# Mutating a nanobody against a pentatricopeptide repeat protein

Our target is a pentatricopeptide repeat-containing protein from Pentapetalae.

Target sequence: MELFCSLPNKGLQPDVWTYNIMIKGLCKERLTNEACILLEQIDGNCCPPNDVTYNTIIKGLLQNNETSKAMKYLQMMVGKGFLTDATIAAMCVDMLSADKIEKNV

Starting nanobody, numbered sequentially along the chain: QVQLVESGGGLVQAGDSLRLSCAASGRTDSIYVMGWFRQAPGKERERVASIDGYSGSTDYADSVKGRFTISRDNAKRTLYLQMNTLKPEDTAVYYCAALSFTSERYWGQGTQVTVSS

A model of the two together, with the target as the first chain:
Amino acid sequence: MELFCSLPNKGLQPDVWTYNIMIKGLCKERLTNEACILLEQIDGNCCPPNDVTYNTIIKGLLQNNETSKAMKYLQMMVGKGFLTDATIAAMCVDMLSADKIEKNV
Amino acid sequence: QVQLVESGGGLVQAGDSLRLSCAASGRTDSIYVMGWFRQAPGKERERVASIDGYSGSTDYADSVKGRFTISRDNAKRTLYLQMNTLKPEDTAVYYCAALSFTSERYWGQGTQVTVSS
Repeated sequence: MELFCSLPNKGLQPDVWTYNIMIKGLCKERLTNEACILLEQIDGNCCPPNDVTYNTIIKGLLQNNETSKAMKYLQMMVGKGFLTDATIAAMCVDMLSADKIEKNV
Repeated sequence: QVQLVESGGGLVQAGDSLRLSCAASGRTDSIYVMGWFRQAPGKERERVASIDGYSGSTDYADSVKGRFTISRDNAKRTLYLQMNTLKPEDTAVYYCAALSFTSERYWGQGTQVTVSS
């Protein structure tokens, strides 16, 4: 994976739609760290992530059981005023019932 | 830290309606989603309904769609479950639950709903 956004010539960089496809593919391949790095590089250097970007990486992280990372991006997403996908809310609620038996001390 | 307290359960007849309330206190501004779960005797706890505290999006289990409505009153910090056309199979302990942006899980103590035929 390469850092496309570090190039001086911004006129040749992919659009956010292309990056969203790449993030989805990385998450499907369980390369979630790489997907997070790509999102952070895009945000800092190339084009602003949109609601599809955040929804895509959050779903990918949740599907790979990386709940803490997913909640971090979710908080960032809502802080930027983007609307969450109803699927994400449902996945988060399902996690309330999927934990181990932690009713004890 | 968030506390959740359910109320509104009771004994009703099939076809009746009942409204459950869940009062939330503490740092409720950190809550992302809230929901209602239920557990019938001898069965696993199941999701009944949920609401996204930010967008207001709702979701329901197939068994309650069209009969139950989840809603939230932010000013009162209260979550509701309106249960219409109740059936004996709706008999369970109903739990209010919440998930924070920091992945903390909160559960109420539960309220009993019993629907007689």

However plausible they seem, the structures and binding effects that follow are computed, not measured.

## 1. S50H

We begin in the binder's CDR2, where S50 rests against target V93. The predicted binding call for S50H: improved relative to the starting design.

Histidine keeps V93 and reaches target A90, so its ring probably covers surface that serine leaves open. Binder Y32 also gains a hydrogen bond to the backbone of target A89. We carry S50H forward.

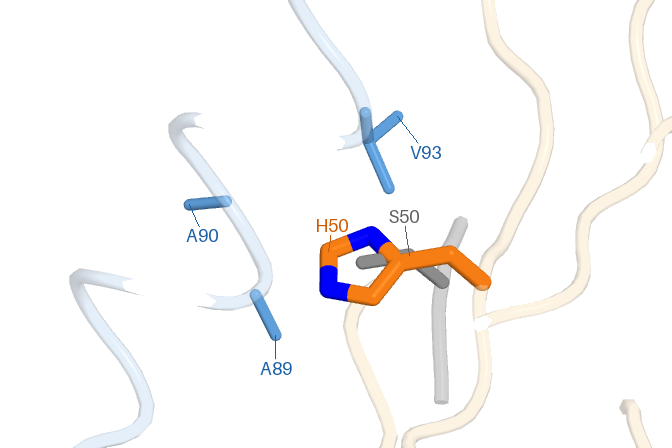
S50H beside target A89, A90 and V93, with the old side chain gray, the new one orange and target residues blue, as in all close-ups. These views use one predicted model apiece and draw its polar contacts as dashes; the text follows the consensus of the predictions, so the two can differ.

## 2. F101Y

Over in CDR3, binder F101 lies against target L74, Q75 and V78. In the F101Y variant, the predicted interaction with the target is strengthened.

Tyrosine touches the same residues, so the contacts don't explain the gain. Its hydroxyl may suit the partly polar surroundings. F101Y joins the running best.

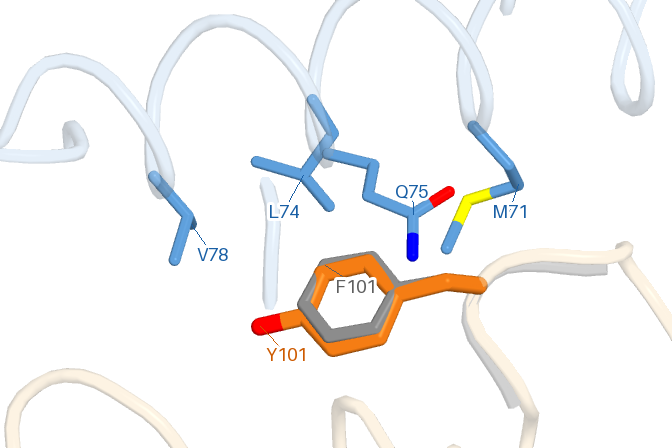
F101Y with target M71, L74, Q75 and V78.

## 3. S55I and L99F

Now two mutations together. Binder S55, in CDR2, grazes target T84, while L99, in CDR3, sits against target M71, C92, M95 and L96. The S55I and L99F variant is predicted to bind more strongly.

I55 meets target A86, F99 keeps leucine's partners, and the backbone of binder Y101 gains a hydrogen bond to target Q75. Added nonpolar bulk may help at either site, but we cannot divide the credit. Both mutations stay.

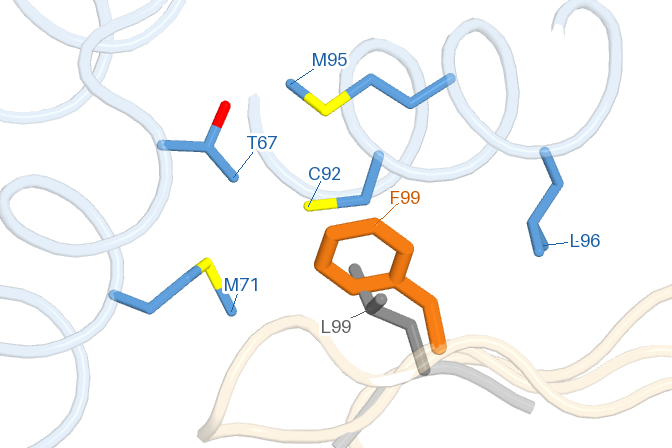
L99F with target T67, M71, C92, M95 and L96.

## 4. F99N

Binder F99 now occupies that greasy patch of target M71, C92, M95 and L96. Consider F99N. Relative to the running best, the predicted affinity is sharply lowered.

No reliable pose emerges, so we have no new contacts to read. A small polar amide presumably can neither fill the patch nor find good hydrogen bonds there. We keep F99.

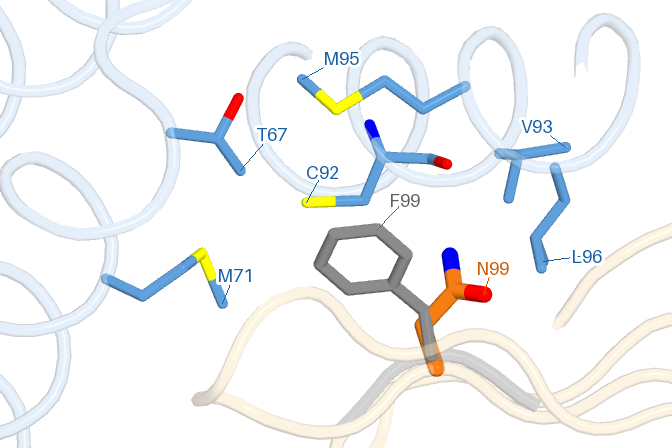
F99N laid onto the earlier design's pose, with target T67, M71, C92, V93, M95 and L96.

## 5. Y101L

Binder Y101 touches target L74 and Q75, and its backbone hydrogen-bonds to Q75. In the Y101L variant, the binder's modelled hold on the target is weaker.

Leucine keeps those contacts, but look at binder Y54 in CDR2: it loses its packing on target F82 and T84 and its hydrogen bond to the F82 backbone. The ring at 101 may help position Y54. We keep Y101.

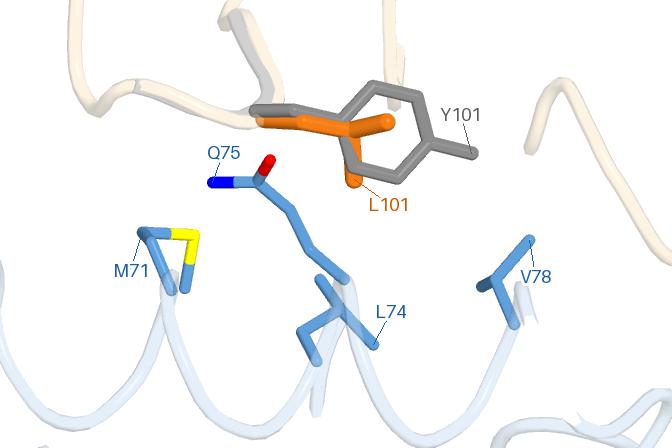
Y101L with target M71, L74, Q75 and V78.

## 6. Y32F

In CDR1, binder Y32 nestles against target L74, I88, A89 and C92 and hydrogen-bonds to the A89 backbone. For Y32F, the computed binding call is essentially unchanged relative to the running best.

The hydrogen bond goes, while the ring keeps its partners and adds target M71. Nonpolar packing seems to be the main job here. Y32 stays.

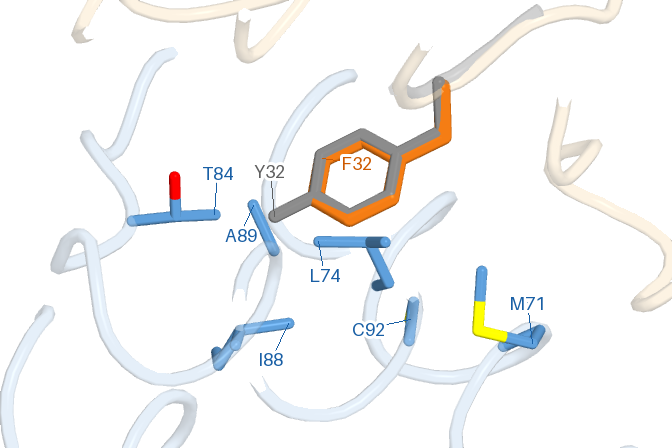
Y32F with target M71, L74, T84, I88, A89 and C92.

## 7. I55F and A98G

Binder I55 leans on target A86, and A98, in CDR3, only brushes target L96. In the I55F and A98G variant, the predicted interaction is weakened.

F55 contacts target L83 instead, G98 remains marginal, and binder Y54 loses its hydrogen bond to target F82. The ring may disturb CDR2, or glycine may loosen CDR3; we can't tell which. Neither is kept.

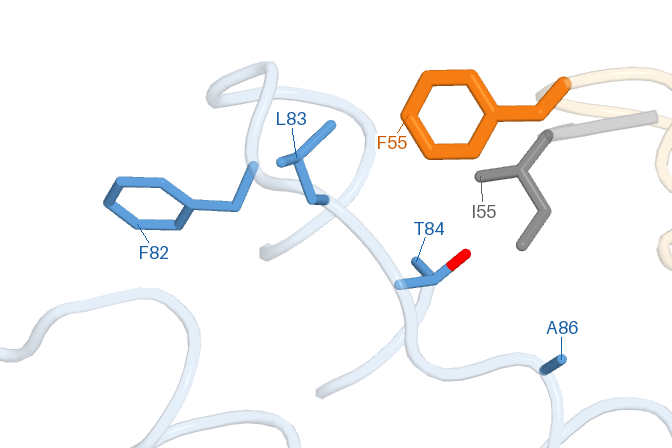
I55F with target F82, L83, T84 and A86.

## 8. R105D

Binder R105, in CDR3, lies against target L96 and D99 and forms a salt bridge with D99. The R105D variant is expected to bind far less strongly.

The pose shifts, and D105 pairs with target K100 instead. Binder Y101 loses its hydrogen bond to target Q75. Repulsion from D99, together with lost packing on L96, is the likely cause, and the new salt bridge doesn't compensate. We keep R105.

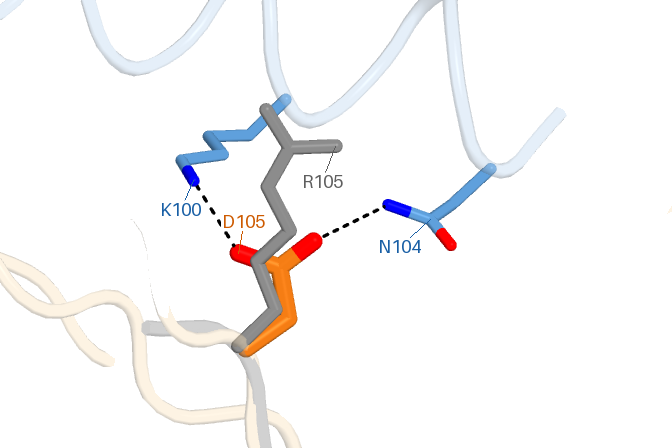
R105D with target K100 and N104, the old binder laid onto the new pose.

## 9. A97G

Binder A97, at the base of CDR3, touches target L96. Consider A97G. The computed affinity is neither appreciably raised nor lowered.

Glycine hardly reaches L96, so the methyl group apparently contributes little, perhaps because larger binder residues also cover that leucine. A97 stays.

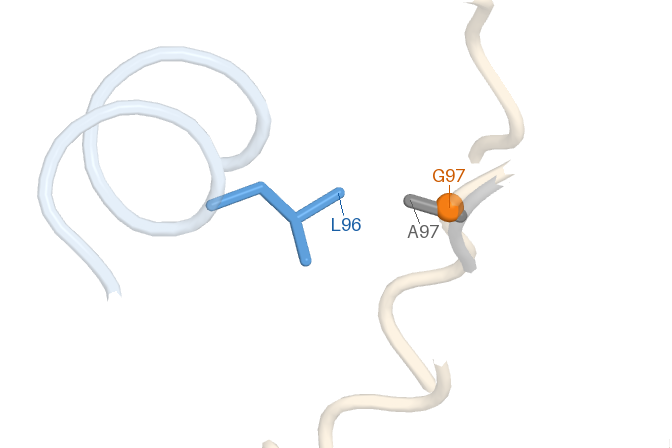
A97G with target L96.

## 10. S57T and Y101A

Binder S57, in CDR2, skims target A86, and Y101 rests on target L74 and Q75. In the S57T and Y101A variant, the predicted hold on the target is weaker.

T57 now meets A86. A101 keeps Q75 but loses L74, and binder Y54 trades target F82 and T84 for L74. That echoes Y101L and makes the missing ring a suspect, though we haven't seen S57T alone. Both are dropped.

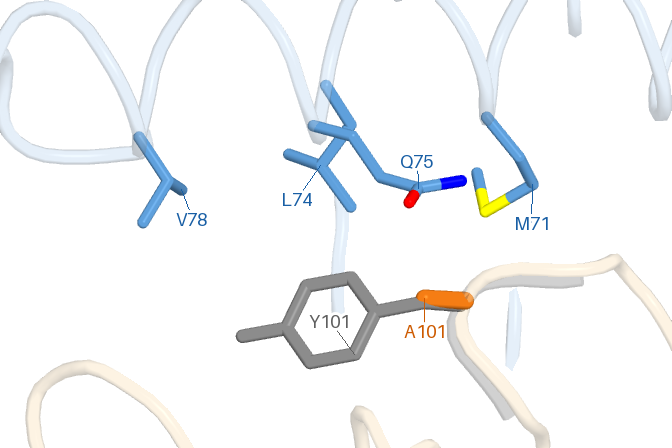
Y101A with target M71, L74, Q75 and V78.

## 11. T102D

Next door in CDR3, binder T102 makes only glancing contact with target Q75. The predicted binding call for T102D: about level with the running best.

Aspartate stays just as peripheral, which probably explains why its charge is tolerated. We keep T102.

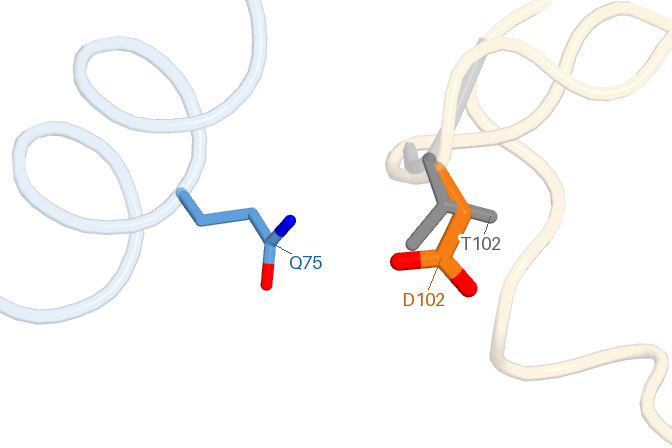
T102D with target Q75.

## 12. Y101S

Back to binder Y101, against target L74 and Q75. In the Y101S variant, the modelled interaction is weakened.

Serine keeps the backbone hydrogen bond to Q75 but cannot reach L74, and binder Y54 again leaves target F82 and T84. Neither a hydroxyl alone nor leucine's nonpolar bulk replaces tyrosine, which suggests that the ring matters. Y101 stays.

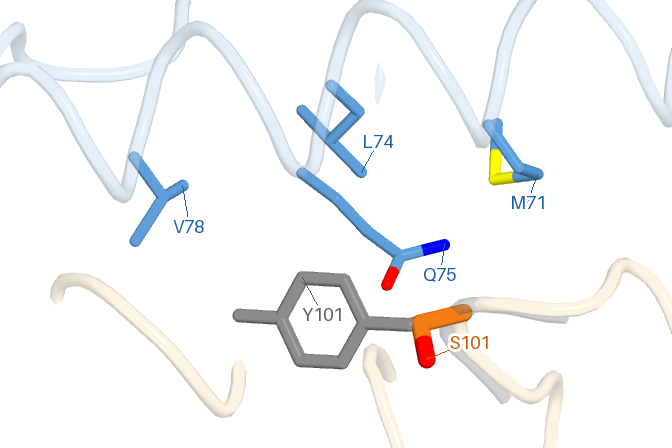
Y101S with target M71, L74, Q75 and V78.

## 13. I55V

We return to binder I55 and its contact with target A86. The I55V variant is predicted to bind about as strongly.

Valine touches target L83 instead, so a compact branched side chain seems sufficient. Notice that the salt bridge from binder R105 to target D99 also disappears without evident cost, hinting that R105D does more than break that pair. We keep I55.

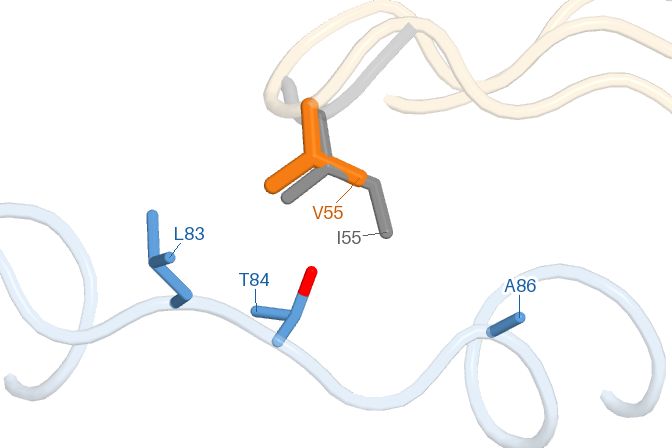
I55V with target L83, T84 and A86.

## 14. D52S and S103P

Binder D52, in CDR2, sits against target A89, while S103, in CDR3, grazes target T67, S68 and M71. Consider D52S with S103P. Relative to the running best, the expected affinity is lowered.

Proline settles onto those residues, but S52 scarcely reaches A89. Binder H50 loses target A90, and binder Y54 loses its hydrogen bond to target F82. CDR2 may be less well seated, though either mutation could be responsible. Neither is kept.

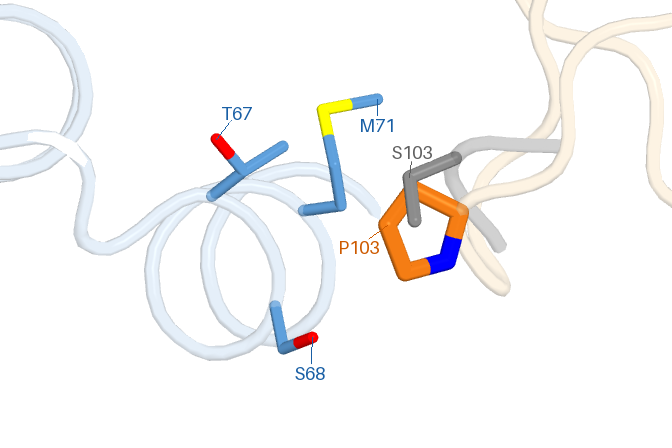
S103P with target T67, S68 and M71.

## 15. T102L

Binder T102, again, just brushes target Q75. In the T102L variant, the binder's computed hold is essentially unchanged.

Leucine finds no further contact. With both an acid and a hydrophobe tolerated, this side chain probably faces mostly solvent. T102 stays.

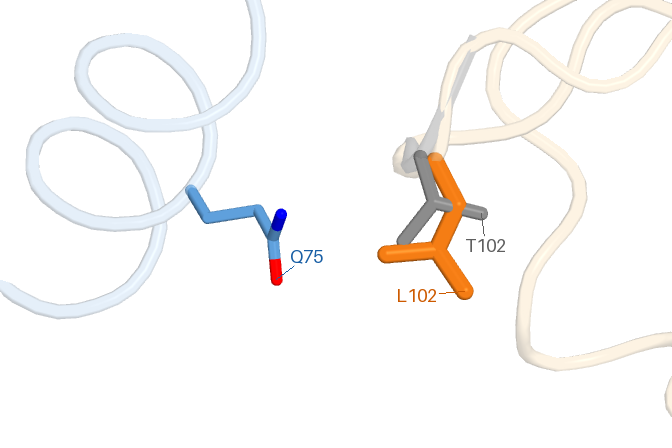
T102L with target Q75.

## 16. I55Y

Here binder I55, resting on target A86, becomes tyrosine. The predicted binding call for I55Y: weakened relative to the running best.

Y55 lies on target L83 and T84, but binder Y54 loses both its packing and its hydrogen bond with target F82. That bond also breaks in the variant containing I55F, so an aromatic ring here probably crowds its neighbour. We keep I55.

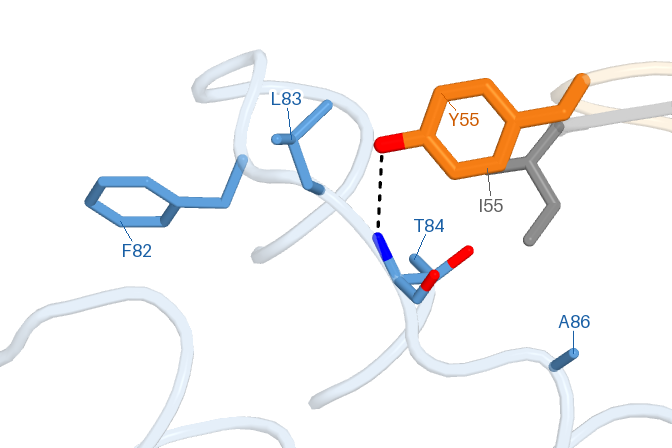
I55Y with target F82, L83, T84 and A86.

## 17. Y54D and A97P

Binder Y54 itself spreads across target V78, F82, L83 and T84 and hydrogen-bonds to the F82 backbone; binder A97 touches target L96. In the Y54D and A97P variant, the predicted interaction is weakened.

D54 hydrogen-bonds to the side chain and backbone of T84 but abandons the nonpolar residues, while P97 keeps L96. Lost ring packing is a plausible cause, though proline could also strain CDR3. Both are dropped.

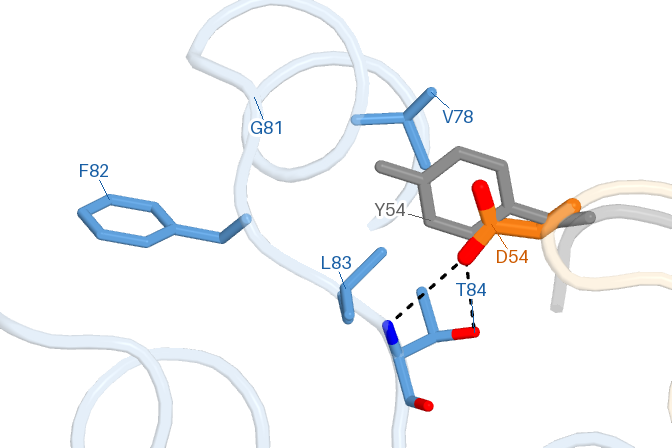
Y54D with target V78, G81, F82, L83 and T84.

## 18. A98I

Binder A98 has only a faint contact with target L96. The A98I variant is expected to bind about as strongly.

Isoleucine engages L96 no better, suggesting that this side chain points away from the target. A98 stays.

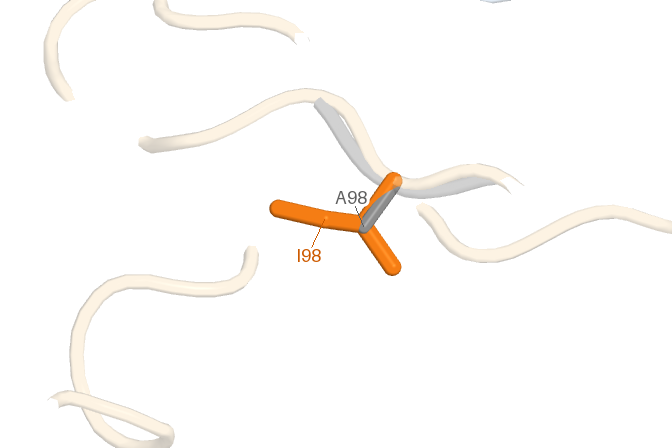
A98I, with no target residue close enough to be drawn.

## The overall best design

Our best design is variant 3, carrying S50H, S55I, L99F and F101Y. It is predicted to bind far more strongly than the starting nanobody, with a confidently modelled interface.

Its sequence: QVQLVESGGGLVQAGDSLRLSCAASGRTDSIYVMGWFRQAPGKERERVAHIDGYIGSTDYADSVKGRFTISRDNAKRTLYLQMNTLKPEDTAVYYCAAFSYTSERYWGQGTQVTVSS

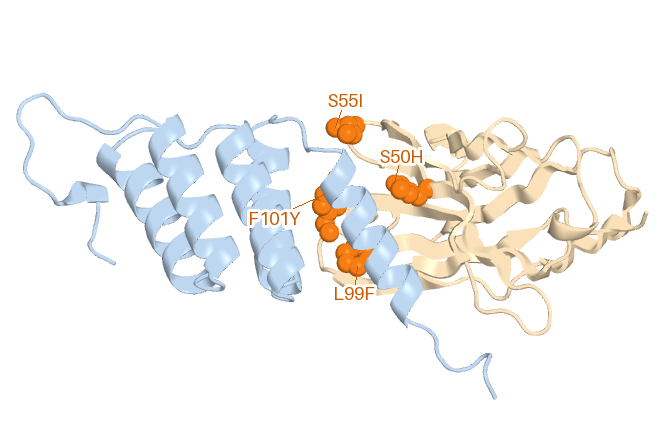
The final complex, with the target pale blue, the binder pale orange and side chains that differ from the start as orange spheres.

## What this target wants

The predictions favor aromatic rings spread over a largely nonpolar, helical surface. Binder position 99 needs a large hydrophobe against target M71, C92, M95 and L96. Position 101 does best with tyrosine, beside target L74 and Q75, and at 32 either tyrosine or phenylalanine covers target L74, I88, A89 and C92.

In CDR2, the predictions favor histidine at 50, over target A90 and V93, and isoleucine or valine at 55. Binder Y54 looks worth preserving against the target loop around F82, although it is never mutated alone. Keep arginine at binder 105, near target L96 and D99. Binder positions 97, 98 and 102 tolerate the single mutations tried, with no predicted gain.

Avoid a small polar residue at binder 99, an acid at 105, losing the ring at 101 and adding one at 55. And judge each new contact by what it displaces: in these models, an extra salt bridge or hydrogen bond can come with a weaker interface overall.